# Substitutions in a minibinder designed against Bacillus subtilis ComA

Target, from the transcriptional regulatory protein ComA: MGSSHHHHHHSSGLVPRGSHMSSQKEQDVLTPRECLILQEVEKGFTNQEIADALHLSKRSIEYSLTSIFNKLNVGSRTEAVLIAKSDGVL

Starting minibinder, 91 residues: MKRKLERRFRKEIKYVEGVRRKVKRLVGDREMLRNLRDIERHLKRGLRRLENLPAEKLTRRRIEEFLNILQVAHSLANSILKAAKAIKAAQ

Backbone model:
Amino acid sequence: MGSSHHHHHHSSGLVPRGSHMSSQKEQDVLTPRECLILQEVEKGFTNQEIADALHLSKRSIEYSLTSIFNKLNVGSRTEAVLIAKSDGVL
Amino acid sequence: MKRKLERRFRKEIKYVEGVRRKVKRLVGDREMLRNLRDIERHLKRGLRRLENLPAEKLTRRRIEEFLNILQVAHSLANSILKAAKAIKAAQ
């Protein structure tokens, strides 16, 4: 049983490889923008109200919420707030 | 504790349903109503989970989880109602 390091030193050119270990949790971490959107959701605002407050389109808010739901593995707005509060994100 | 939590869920469901009727009368905003129905659905799902959970499996951690559902639902419903009242007042 030898210790084996992956010596793939060559990146594919655009994405650094080996700058740190790939982590499943990095793709599950909400971005600052996503956290801001959830804070507005917690205040009871509609997607249109959030879009207006953040100077974004309603479609952009919808895409962000889809990303949030996928990252939190939830299927609803209420569940997203619940999980975010439980995890200390909110 | 299980019966107490079940009664609390039924009370909260009735409360949020009342909020939805009031928001419909105040502004009738479709997105606000959809968000309130989402809260109701989540509460009803929580109640079903609680009803199907044997009392001996209702651990302290699970009690806290159910209480958190109730707290978040209440807070979100009230926030939506506050927003609806503000819109009405501005008309």

The site on ComA centered on two stretches, V41 to E49 and S76 to S86, both mostly helical. Binder helix 2 made largely polar contacts around target T46, N47 and R77 to E79. Helix 3 set nonpolar side chains against target G44, V81, L82 and their neighbors.

All structures and binding effects described here were computed rather than measured. Each mutant was built from the running best and compared with it, and its substitutions were carried forward only where stated.

## I69V

Binder I69, in helix 3, rested against target L82. Its substitution by valine left the score essentially unchanged. V69 only grazed L82, and binder D38 lost its hydrogen bond to the backbone of target R77. A small loss of packing here appeared to be tolerated.

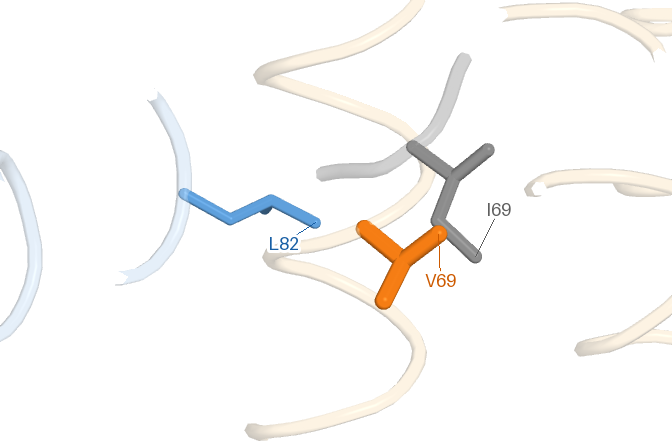
Binder I69V near target L82, with the old side chain gray, the new one orange and the target residue blue. Each close-up shows one of several predicted models, with close polar atoms joined by dashes; some don't hold up in repeat predictions, and the text doesn't count them.

## I39H

Histidine replaced binder I39, a helix 2 residue in light contact with target T78. The mutant was far inferior by the score. No reliable binding pose was predicted, so new contacts could not be assigned. A wider, more polar ring may have fitted poorly beside T78.

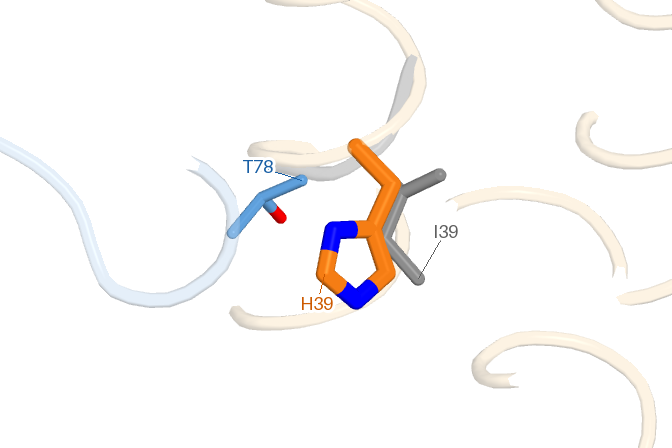
Binder I39H laid onto the earlier design's pose, beside target T78.

## E31Y

Binder E31, in helix 2, lay against target T46 and N47, hydrogen-bonded to the N47 backbone and formed a salt bridge with target K58. Tyrosine at this position proved far inferior by the score. The complex could not be modelled with confidence, possibly because a bulky, neutral ring could not reproduce the glutamate's polar contacts.

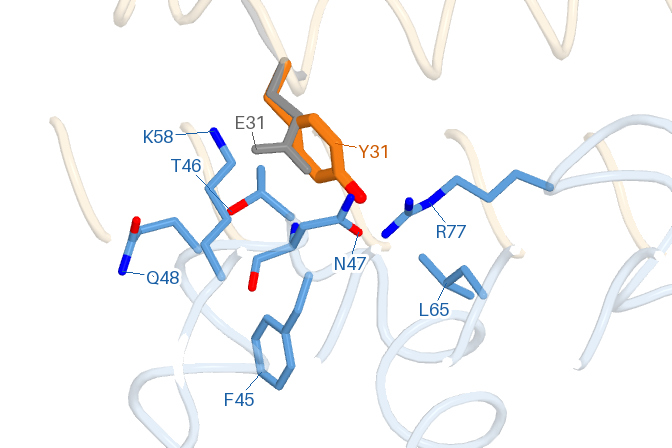
Binder E31Y superimposed on the earlier pose, among target residues including T46, N47 and K58.

## I39N, H42Q and N68K

This mutant altered binder I39, which skimmed target T78; binder H42, which leaned on target T78 and E79; and binder N68 in helix 3, which brushed target L82. By the score, the combination was far inferior. It gave no dependable pose, and the effects of its substitutions could not be separated, although a polar residue at position 39 was a feature shared with I39H.

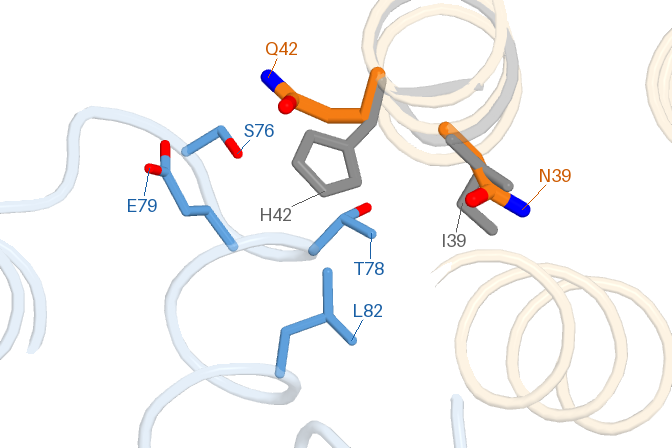
Binder H42Q and I39N laid onto the earlier pose, with target S76, T78, E79 and L82.

## I39V

Binder I39, at the edge of target T78, was shortened to valine. This mutant was superior by the score and became the running best. V39 still touched T78 only lightly, and binder D38 lost its hydrogen bond to the target R77 backbone, so the contacts did not explain the gain. Together with the histidine and asparagine mutants, it suggested a space suited to a small nonpolar side chain.

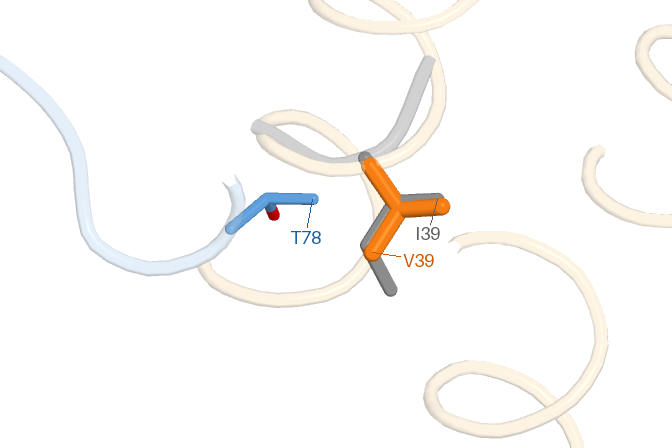
Binder I39V next to target T78.

## E31F

Phenylalanine replaced binder E31, the partner of target T46, N47 and K58. The result was far inferior to the running best by the score, and its placement on ComA was uncertain. Because rings with and without a hydroxyl fared alike, the likely cause was aromatic bulk, loss of the carboxylate, or both.

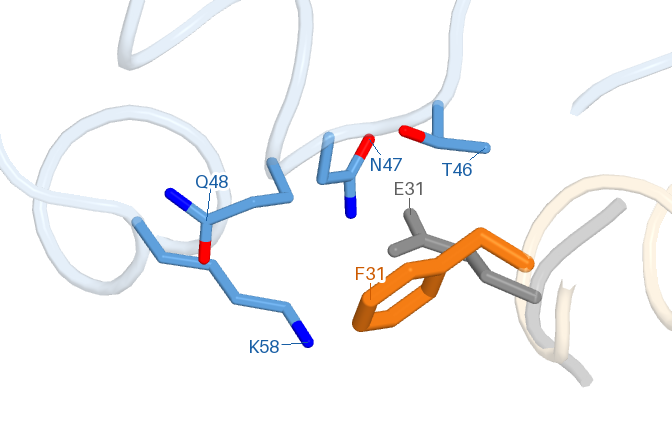
Binder E31F overlaid on the earlier pose, with target T46, N47, Q48 and K58.

## N68I

Binder N68, in marginal contact with target L82, was changed to isoleucine. The score placed this mutant about level with the running best. I68 packed more fully against L82, as expected of two aliphatic side chains, but extra nonpolar contact here apparently offered little net benefit.

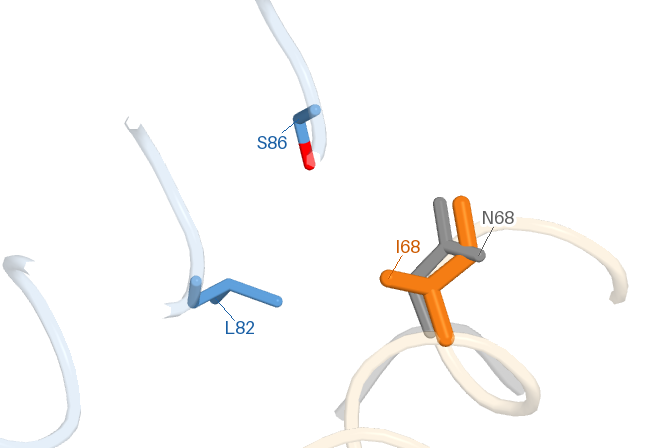
Binder N68I with target L82 and S86.

## M32R, H42Q and S79G

In helix 2, binder M32 lay against target T46 and binder H42 against target T78. Binder S79, in helix 3, contacted target K43 and hydrogen-bonded to the backbone of target E42. Substituting all three gave a mutant superior by the score, which became the running best with I39V retained.

R32 kept the T46 contact and added a salt bridge to target E49, while Q42 reached both target T78 and E79. G79 gave up the hydrogen bond and only skirted target K43 and G44, and binder E31 no longer packed against target N47. The new charge pair was a plausible source of the gain, but no substitution was tested alone.

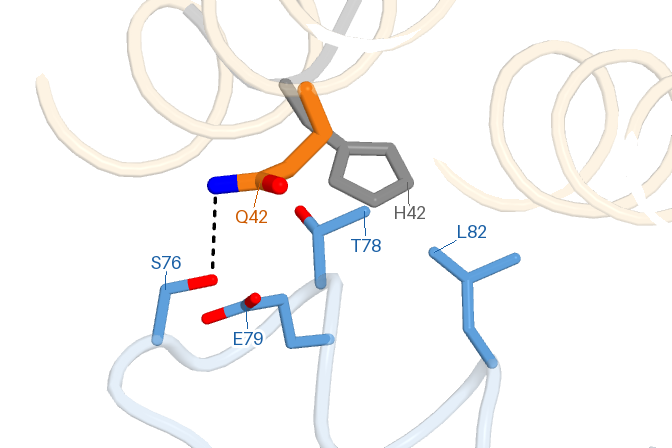
Binder H42Q with target S76, T78, E79 and L82.

## D38S

Binder D38, in helix 2, hydrogen-bonded to target S76 and T78 and to the backbone of target R77 and T78. Serine in its place was inferior by the score. S38 kept only the bond to the T78 side chain, probably because a short hydroxyl could not span the donors that the carboxylate had reached.

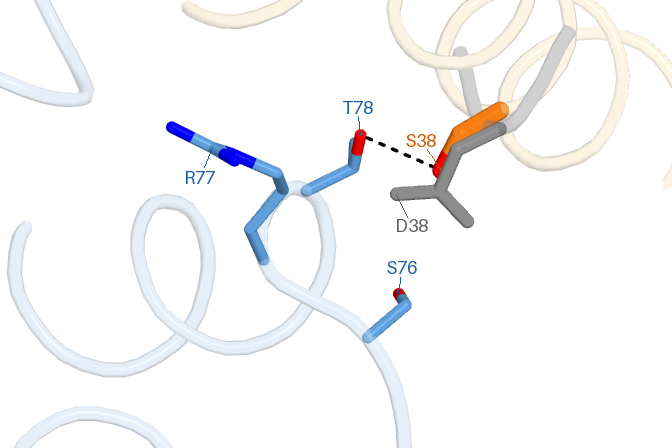
Binder D38S facing target S76, R77 and T78.

## D29E

Binder D29, a loop residue just touching target T46, was lengthened to glutamate. The two designs were comparable by the score. E29 made the same glancing contact, consistent with a peripheral position where an extra methylene mattered little.

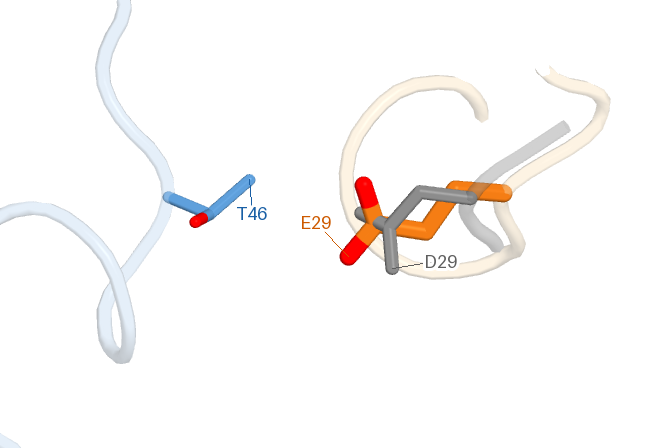
Binder D29E near target T46.

## I69A, L76K and A83E

These substitutions all fell in helix 3, where binder I69 contacted target L82, binder L76 sat against target E42, T78 and V81, and binder A83 met target F45. The mutant was far inferior by the score and yielded no trustworthy pose. Trimming a nonpolar side chain while adding charges probably disrupted this hydrophobic face, though individual contributions were unresolved.

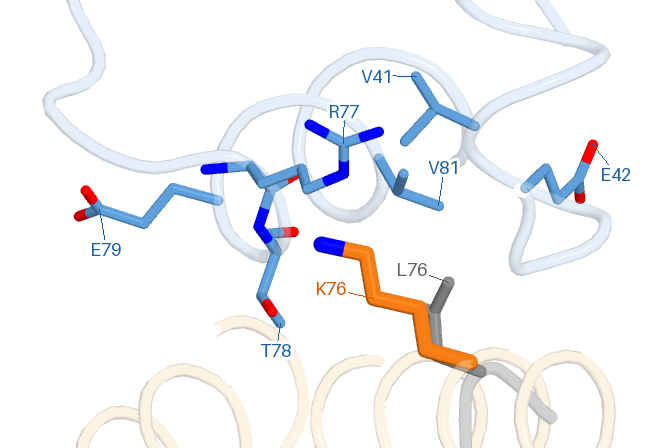
Binder L76K placed on the earlier pose, with target residues including E42, T78 and V81.

## R32E, N35L and I69G

Before substitution, binder R32 engaged target T46 and E49, binder N35 in helix 2 lay along target R77, and binder I69 met target L82. The changes together produced a design far inferior by the score, with no well-defined binding mode. Repulsion between E32 and target E49, loss of a polar neighbor for R77, and a glycine that removed packing and weakened helix 3 were all possible causes.

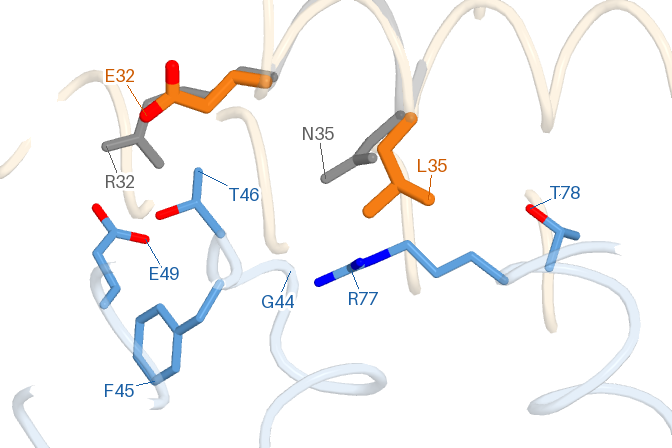
Binder R32E and N35L laid onto the earlier pose, with target residues including T46, E49 and R77.

## R32W

Tryptophan replaced binder R32, which contacted target T46 and paired with target E49. By the score, this single substitution was far inferior, and no reliable complex emerged. Methionine had supported a pose without the salt bridge, so the large, rigid indole was probably a liability beyond the lost charge.

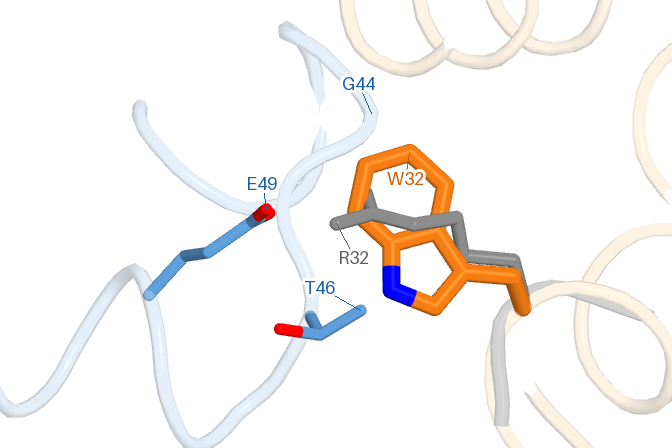
Binder R32W superimposed on the earlier pose, with target G44, T46 and E49.

## D29T, R32K and I80Y

Binder D29 grazed target T46, binder R32 contacted target T46 and E49, and binder I80 in helix 3 covered target G44. With all three substituted, the mutant was far inferior by the score. T29 had no persistent target contact, but K32 kept both the packing and the salt bridge, Y80 still covered G44, and binder E31 regained packing against target N47. These contacts did not account for so large a decline.

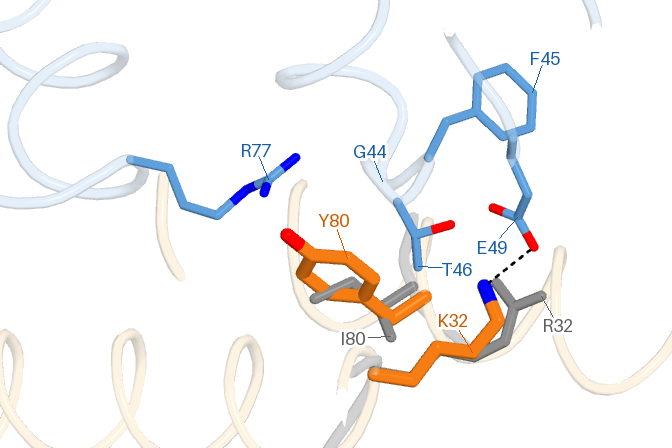
Binder R32K and I80Y with target G44, F45, T46, E49 and R77.

## L76I

Binder L76, nestled against target E42, T78 and V81, was exchanged for its isomer isoleucine. Superior by the score, this mutant became the running best. The pose shifted: I76 retained target E42 and T78 but left V81, binder S75 gained a hydrogen bond to the target E42 backbone, and binder A83 lost its packing against target F45. Branching closer to the backbone may have let helix 3 settle more favorably.

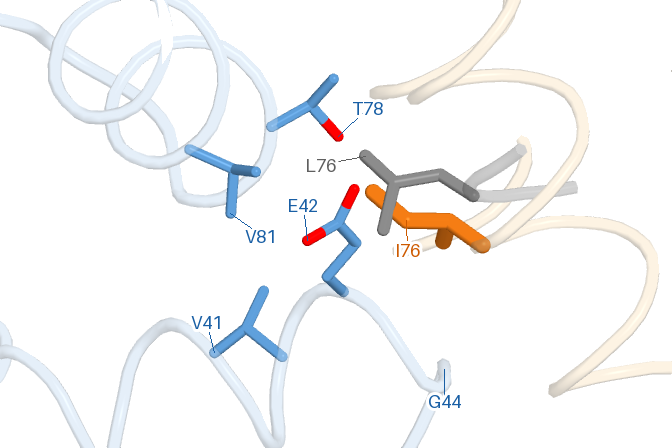
Binder L76I with target V41, E42, G44, T78 and V81.

## I76S

Serine replaced binder I76, which rested on target E42 and T78. The score marked this mutant as far inferior. S76 scarcely reached E42, binder S75 lost its bond to that residue's backbone, and binder Q42 lost packing against target L82, although binder A83 again met target F45. A small polar side chain probably could not fill the space that leucine or isoleucine had occupied.

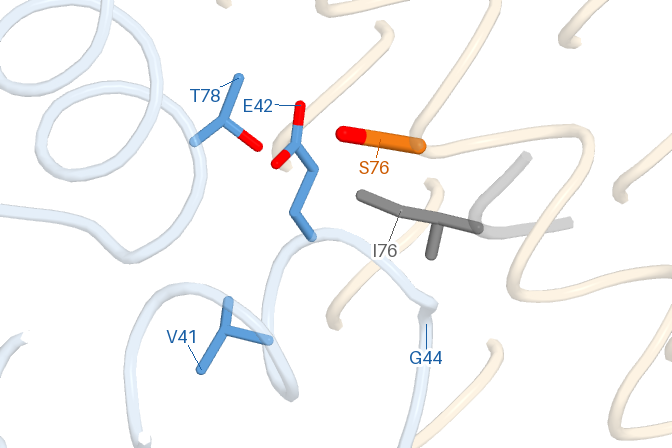
Binder I76S with target V41, E42, G44 and T78.

## Final design and preferences of the site

The overall best design carried M32R, I39V, H42Q, L76I and S79G. It was far superior to the starting design by the score, and its interface was predicted with confidence.

Final sequence: MKRKLERRFRKEIKYVEGVRRKVKRLVGDRERLRNLRDVERQLKRGLRRLENLPAEKLTRRRIEEFLNILQVAHSIANGILKAAKAIKAAQ

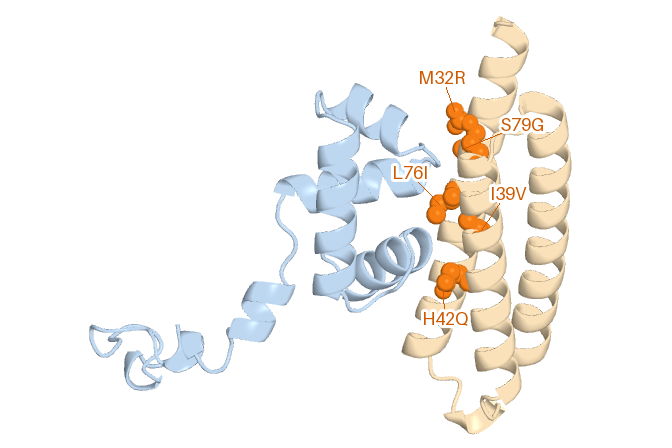
The final complex, with ComA pale blue, the binder pale orange and side chains that differ from the start as orange spheres.

On binder helix 2, the predictions favored a largely polar face. This included E31 against target T46 and the N47 backbone, and D38 hydrogen-bonded to target S76 and T78. Binder R32, paired with target E49, and Q42, beside target T78 and E79, were favored as a set with G79. Position 39 did best with a small nonpolar valine. Binder N35 on target R77 and a salt bridge from binder R45 to target E79 completed this face, though neither was tested alone.

On helix 3, the predictions favored aliphatic side chains: I76 against target E42 and T78, supported by I69 and V72 around target L82 and by I80 over target G44. Modest changes at binder positions 29 and 69, or isoleucine at 68, made little difference. The predictions argued against aromatic rings at binder positions 31 and 32, histidine at 39 and serine at 38 or 76. Less directly, they also argued against combinations that stripped nonpolar side chains from helix 3 or added charge to its contact face.